# Editing a minibinder against DsbA

The target was the disulfide bond formation protein DsbA from Baekduia soli.

Target sequence: MCTGYGPRTPVDEPRTLTSAPLPGLRDDDHVRGTGELVVMYGDFSCPRCAVVALELAHGGDRVAFRHFALKARHPRAVALARAAEAAALQDAFWAFHDALFSDQGHIDDPHLWQRCATLGLDVARFDADRRSDAVARRVARDLQEGMRAGVTATPALLRPR

Starting binder sequence: EMILEFDKDSKEEILLFFAVETLKEIVKEEFPELKTEKEVDEQVEEIIKNYEKNKEEAKKLNQ

A model of the two together, with the target as the first chain:
């Protein structure tokens, strides 16, 4: 067999794969705060994510949150991510995000509806939006981009440079 | 492709094999646009490569 065979293109397509740099801010990222940027990949079912998200909420950083919702790890992960995106369509992403992380013991649909009502959201609209293709695509996009970039567990925190 | 070598003391090789197979099943589920085993394997390799790069960079920050 060819031990000293001629050159082969050695490898992967380095420009496509190696430049999956940790994604910087996107125009549609959920962002709050004004300090230095930190991007969090998280899962509303993950206990460590709740700790980290609340620490970031009280810090001075500018925080972007992205979904990393694996059905295989947490059965409600995708449903919770979609619920937060539905709340985002009514300008309530961060309020819903904080509510979910503050009480991870109450994540079934009746409690999601109660949180919508408490936040003054339109519950019927919320319920329709969390089932929409647009919300599903956004949640899937965040997971796929995170996985490609080498995120394999939550929470994952990314900082510039 | 990862090849599992069985040695009586190679418990860590067995765990790595199961971890890769688990990741392969997750990729099949979460990247449905990948139609072939080769495409799935390439995506798995990309994820592992980037994970290992991230781990190595994190390790340097702690030195």
């Amino acid at each position: 067999m060819c031990t000293g065979y001629g050159p082969r293109t050695p490898v992967d397509e380095p420009r496509t794969l190696t430049s999956a740099p940790l994604p910087g801010l996107r125009d549609d990222d959920h962002v709050r705060g004004t300090g230095e940027l930190v991007v969090m990949y998280g899962d509303f079912s993950c206990p460590r994510c709740a700790v980290v998200a609340l620490e970031l909420a009280h810090g001075g950083d500018r925080v972007a949150f992205r979904h990393f919702a694996l059905k295989a790890r947490h059965p409600r992960a995708v449903a919770l991510a979609r619920a937060a995106e539905a709340a985002a369509l009514q300008d309530a992403f961060w309020a819903f995000h904080d509510a979910l992380f503050s009480d991870q013991g109450h994540i079934d649909d009746p409690h999601l509806w109660q949180r919508c009502a408490t936040l003054g959201l339109d519950v019927a609209r919320f319920d329709a939006d969390r089932r929409s293709d647009a919300v599903a695509r956004r949640v899937a996009r965040d997971l796929q981009e995170g996985m490609r970039a080498g995120v394999t567990a939550t929470p994952a925190l990314l900082r510039p440079r | 492709e990862m090849i599992l070598e069985f040695d009586k003391d190679s418990k860590e090789e067995i765990l790595l094999f199961f971890a890769v197979e688990t990741l392969k099943e997750i990729v099949k589920e979460e990247f449905p646009e990948l139609k072939t085993e080769k495409e799935v394997d390439e995506q798995v390799e990309e994820i592992i490569k980037n994970y290992e790069k991230n781990k190595e960079e994190a390790k340097k920050l702690n030195q």

Every structure described here, and every gain or loss in binding, was estimated by computation rather than measured.

## Step 1: glutamine 43 to tryptophan

The target was predicted to associate far less readily with the Trp43 variant than with the working design, initially the starting binder. Gln43, in the binder's second helix, had only grazed target Arg148. Tryptophan packed against that arginine, but binder Phe31 and Glu33 lost hold of it. New salt bridges, from binder Asp7 to target Arg48 and binder Glu46 to Arg148, apparently did not compensate.

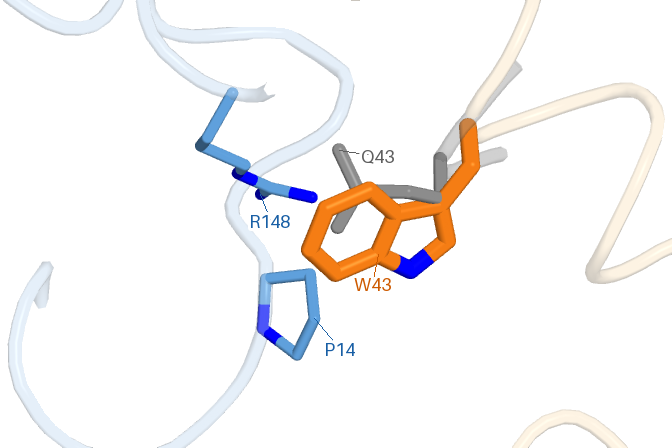
Glutamine 43 (gray) to tryptophan (orange), with target Pro14 and Arg148 (blue). Each close-up shows one of several predicted models, with close polar atoms joined by dashes; the text counts only contacts that most of the models share.

## Step 2: glutamate 46 to lysine

The variant's predicted affinity, set against the working design, came out far behind. Glu46, in the same helix, had brushed target Leu17 and Arg148. Lysine brushed only Arg148, and the binder shifted, picking up contacts through its Leu4 and Asp7. A positive charge beside the arginine was probably unfavorable.

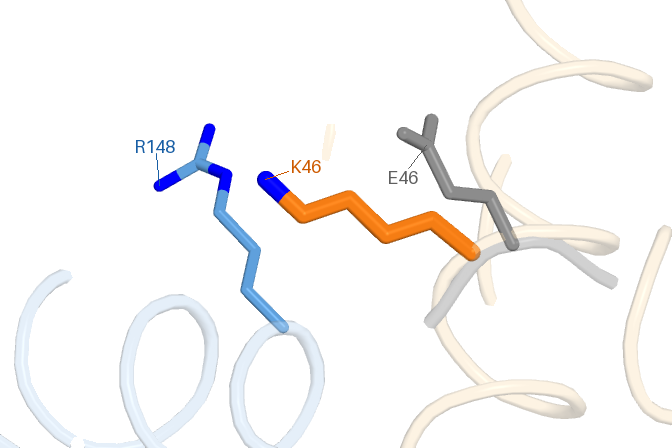
Glutamate 46 to lysine beside target Arg148, with the old binder superimposed on the new pose.

## Step 3: glutamate 29 to lysine

With this edit, the binder was expected to bind worse. Glu29, in its first helix, had packed against target Lys71 and formed a salt bridge with it. Lysine made no lasting contact and the binder moved, plausibly because attraction had become repulsion.

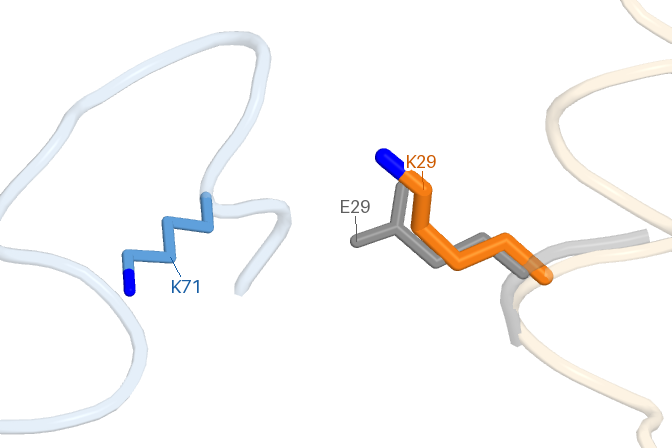
Glutamate 29 to lysine, with target Lys71.

## Step 4: phenylalanine 31 to glycine

The Gly31 variant was predicted to associate far less readily than the working design. From the loop after the binder's first helix, Phe31 had rested against target Gln144, Met147 and Arg148. Glycine offered no side chain to cover this helical surface, and no reliable binding arrangement emerged.

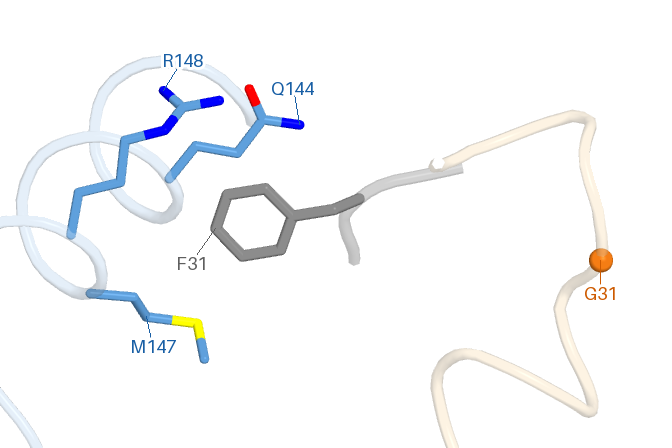
Phenylalanine 31 to glycine, overlaid on the earlier pose, with target Gln144, Met147 and Arg148.

## Step 5: phenylalanine 31 to valine

Computed affinity again fell far behind, and the binder could not be placed with confidence. Valine was hydrophobic but short, and probably could not span the surface that the ring had covered.

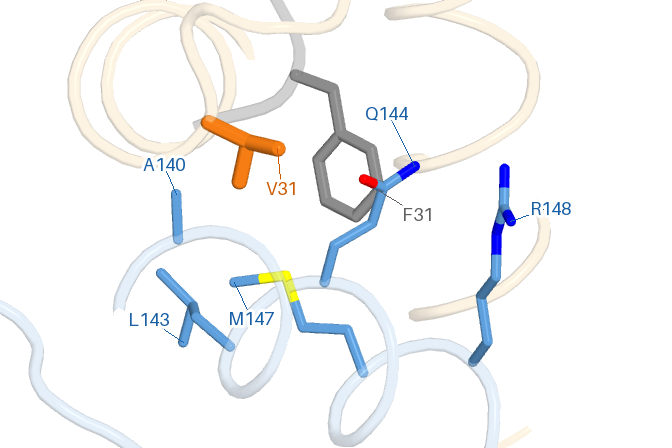
Phenylalanine 31 to valine, with target residues including Gln144, Met147 and Arg148.

## Step 6: asparagine 50 to tryptophan

This edit was expected to make binding far worse. Asn50, in the binder's second helix, had hydrogen-bonded to the backbone of target Arg148 and packed against Ala149. The variant had no dependable pose, suggesting that a bulky ring could not replace a small amide so near the target's main chain.

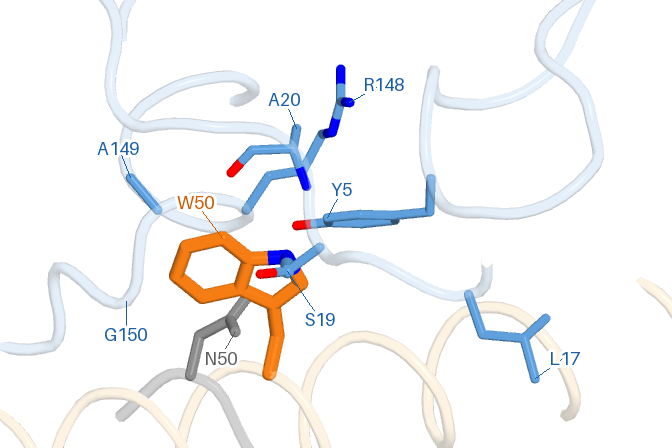
Asparagine 50 to tryptophan, with target residues including Ser19, Arg148 and Ala149.

## Step 7: asparagine 50 to glutamine

The target was predicted to associate less readily with this variant. Glutamine packed against target Ala149 and Gly150 but lost the hydrogen bond to Arg148, and the binder shifted, gaining packing near its N-terminus. One extra methylene seemed enough to put the amide out of position.

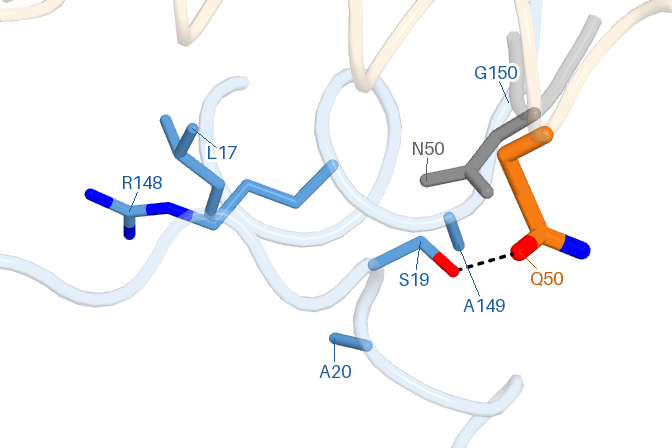
Asparagine 50 to glutamine, with target residues including Arg148, Ala149 and Gly150.

## Step 8: glutamate 30 to arginine

Set against the working design, predicted affinity came out far behind. Glu30, in the binder's first helix, had packed against target Leu143, while its backbone hydrogen-bonded to Gln144. Arginine left the pose uncertain, perhaps because a longer, positive side chain fitted poorly near target Lys71.

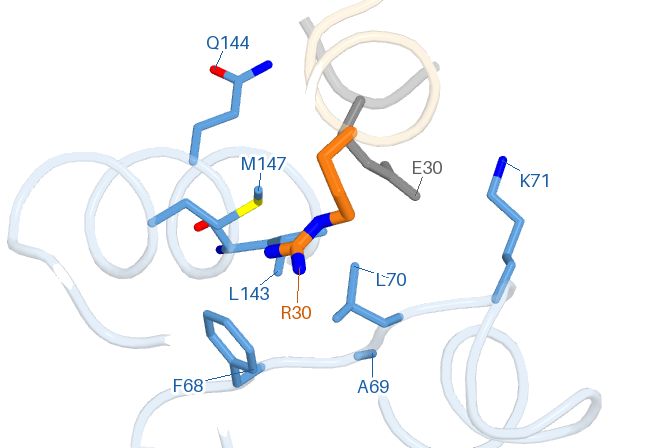
Glutamate 30 to arginine, overlaid on the earlier pose, with target residues including Lys71, Leu143 and Gln144.

## Step 9: glutamate 30 to phenylalanine

With phenylalanine here, the binder was also expected to bind far worse, and it found no convincing pose. A ring might have seemed a good partner for target Leu143, but both replacements had added bulk and removed the negative charge, and either change could have mattered.

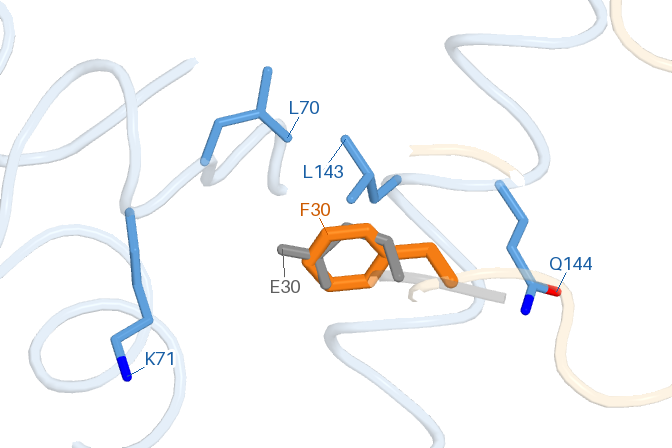
Glutamate 30 to phenylalanine, with target Leu70, Lys71, Leu143 and Gln144.

## Step 10: phenylalanine 31 to leucine

The Leu31 variant was predicted to associate far less readily, with no trustworthy placement on the target. Leucine was closer to phenylalanine in size than valine was, so hydrophobic bulk alone appeared insufficient against target Gln144, Met147 and Arg148.

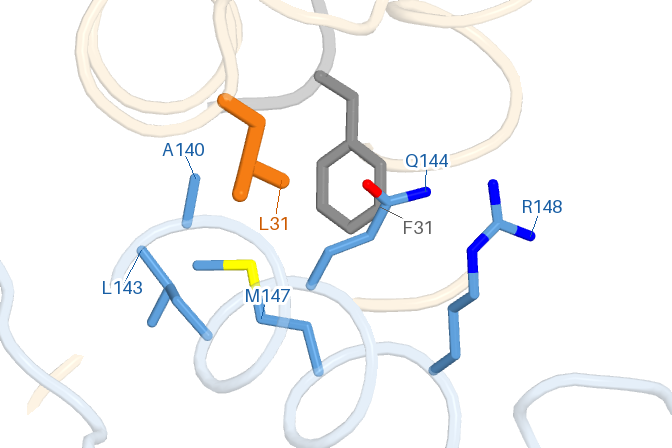
Phenylalanine 31 to leucine, with target residues including Gln144, Met147 and Arg148.

## Step 11: phenylalanine 31 to isoleucine

Modelled affinity came out far behind, and the pose was again unresolved. Together, the replacements at this position suggested a need for a broad, flat ring, a shape that packs well against methionine and arginine side chains.

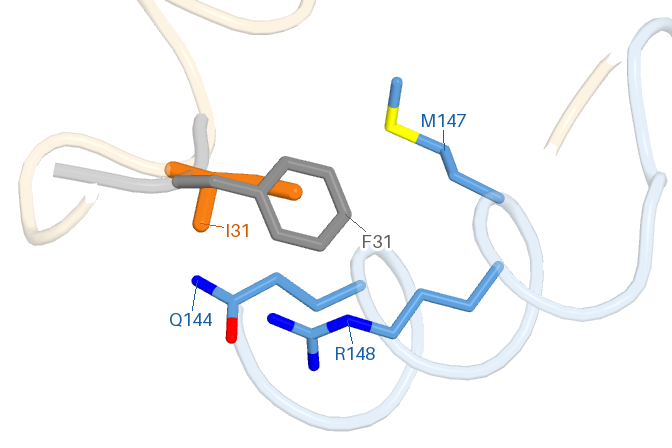
Phenylalanine 31 to isoleucine, with target Gln144, Met147 and Arg148.

## Step 12: isoleucine 14 to proline

With this edit, the binder was expected to bind better, and the variant became the working design. Ile14, in a binder loop, had made no persistent contact, whereas proline lightly touched target Arg73, Thr152 and Ala153. Binder Asp7 gained a salt bridge to target Arg48 and binder Gln43 a hydrogen bond to Arg148, while binder Ile26 left Met147. Proline restricts backbone rotation and may have held the loop in a shape suited to binding.

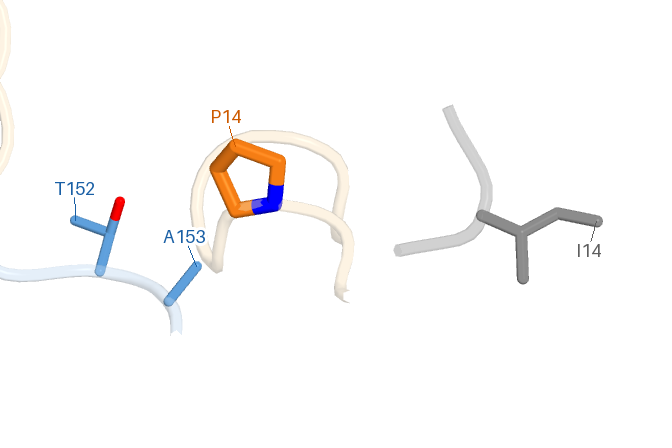
Isoleucine 14 to proline near target Thr152 and Ala153, with the old binder superimposed on the new pose.

## Step 13: alanine 19 to proline

The target was predicted to associate more readily with this variant, which became the working design and carried both prolines forward. Neither alanine nor proline at this loop position made steady contact with the target. Binder Glu12, however, now packed against target Thr154 and hydrogen-bonded to its backbone. The benefit was presumably indirect, perhaps from further stiffening of the loop.

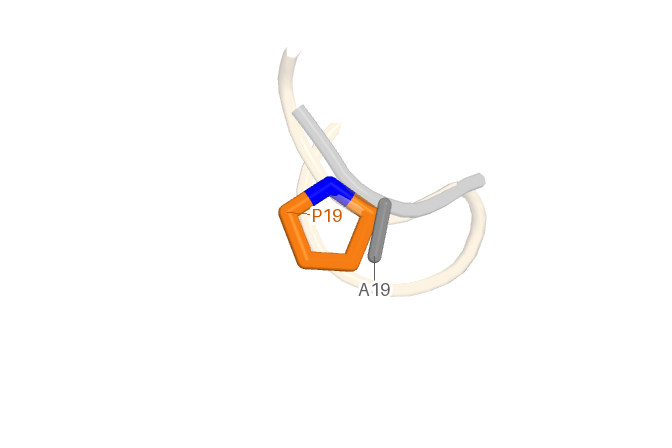
Alanine 19 to proline, with no target residue near enough to be drawn.

## Step 14: glutamate 1 to phenylalanine

Predicted affinity came out behind that of the working design. Glu1, at the binder's N-terminus, had formed a backbone-to-backbone hydrogen bond with target Arg161. Phenylalanine kept the bond and packed against the arginine, as did binder Leu61. These added contacts did not explain the decline.

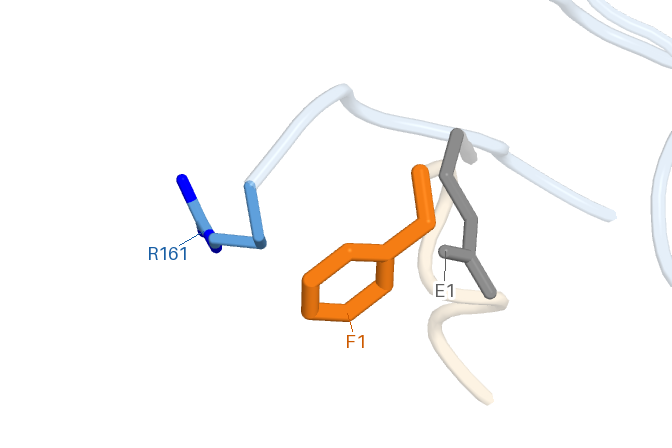
Glutamate 1 to phenylalanine, with target Arg161.

## Step 15: asparagine 50 to leucine

This edit was expected to make binding far worse. In the working design, Asn50 packed against target Ser19 and Ala149 and hydrogen-bonded to the backbones of Ala20 and Arg148. Leucine, similar in size but nonpolar, packed only against Gly150. The binder shifted, its Leu4 gaining contacts while its Met2 and Glu5 lost some. The site appeared to need an amide of just the right reach.

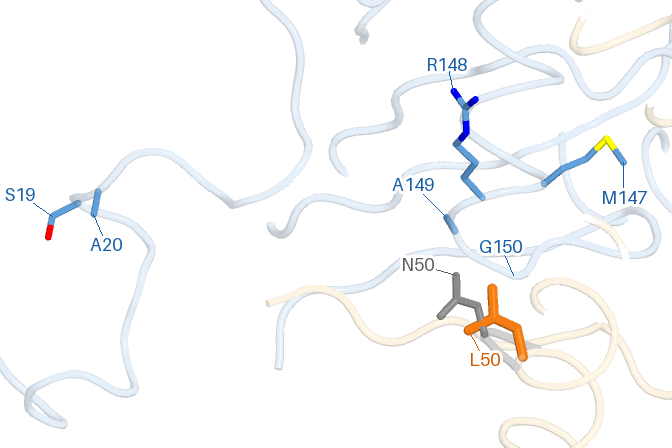
Asparagine 50 to leucine, with target residues including Ser19, Ala20, Arg148 and Gly150.

## Step 16: glutamate 30 to phenylalanine

Made in the design with both prolines, this variant was again predicted to associate far less readily. Glu30 had packed against target Leu70, Leu143 and Met147. Phenylalanine kept Leu143 and the backbone hydrogen bond to Gln144 but traded Leu70 and Met147 for Ala140. Binder Ile26 moved from target Ala72 to Met147, and binder Glu29 lost its salt bridge to Lys71, suggesting that the ring disturbed the seating of the first helix.

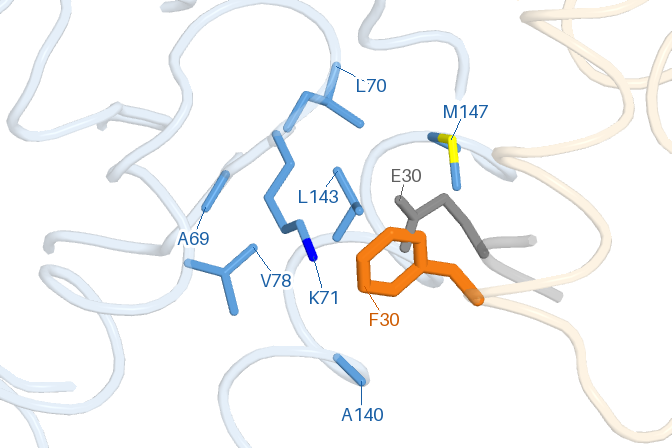
Glutamate 30 to phenylalanine, with target residues including Leu70, Lys71, Ala140, Leu143 and Met147.

## Step 17: glutamate 1 to asparagine

Computed affinity came out behind, although the backbone bond to target Arg161 survived. The binder's strand rearranged its contacts: Met2 lost packing against target Leu22 and Gly24, and Glu5 against Leu157, while Leu4 and nearby Asp7 gained contacts. Both replacements of Glu1 removed a negative charge near Arg161, a possible shared cause, though no salt bridge had been seen there.

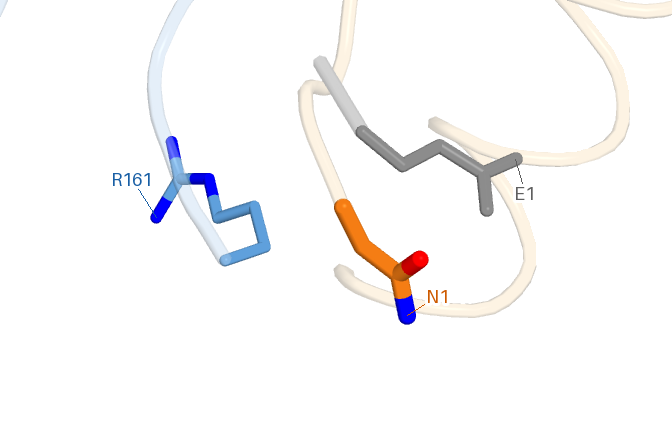
Glutamate 1 to asparagine, with target Arg161.

## The final design

The best design carried isoleucine 14 to proline and alanine 19 to proline. It was predicted to bind far better than the starting binder, with a confidently modelled interface.

Final binder sequence: EMILEFDKDSKEEPLLFFPVETLKEIVKEEFPELKTEKEVDEQVEEIIKNYEKNKEEAKKLNQ

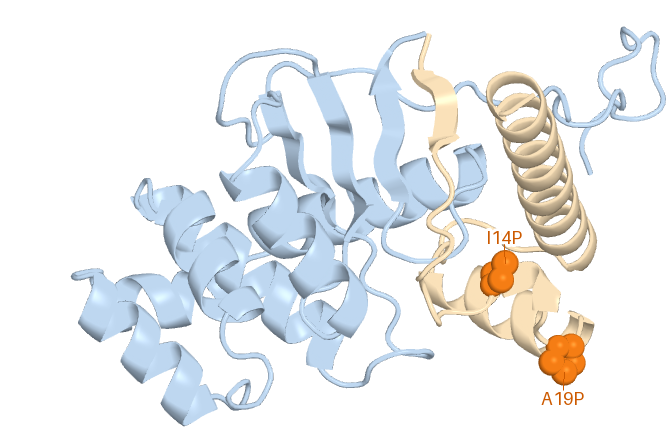
The final complex, with the target pale blue, the binder pale orange and the side chains changed from the start as orange spheres.

## What the predictions favor against this target

The predictions favored close packing against the target helix bearing Leu143, Gln144, Met147 and Arg148. In the binder, this meant an aromatic ring at 31, glutamate at 30, and asparagine at 50 to hydrogen-bond to the target's backbone. Acidic side chains were preferred at binder positions 29, 46 and 1, near target Lys71, Arg148 and Arg161, respectively.

Prolines at binder positions 14 and 19 were favored, probably for shaping the loop that lay along target Thr152 to Thr154. The final model also paired the binder's N-terminal strand with target Leu157 and Arg159, and formed salt bridges from binder Asp7 and Asp9 to target Arg48, though the residues making these contacts were not varied.

The edits to avoid were those that put positive charge beside the target's basic residues, added bulk at binder position 30, 43 or 50, removed the ring at 31, or changed the reach or polarity of Asn50. Extra contacts alone did not signal better predicted binding, particularly when established ones were lost in exchange.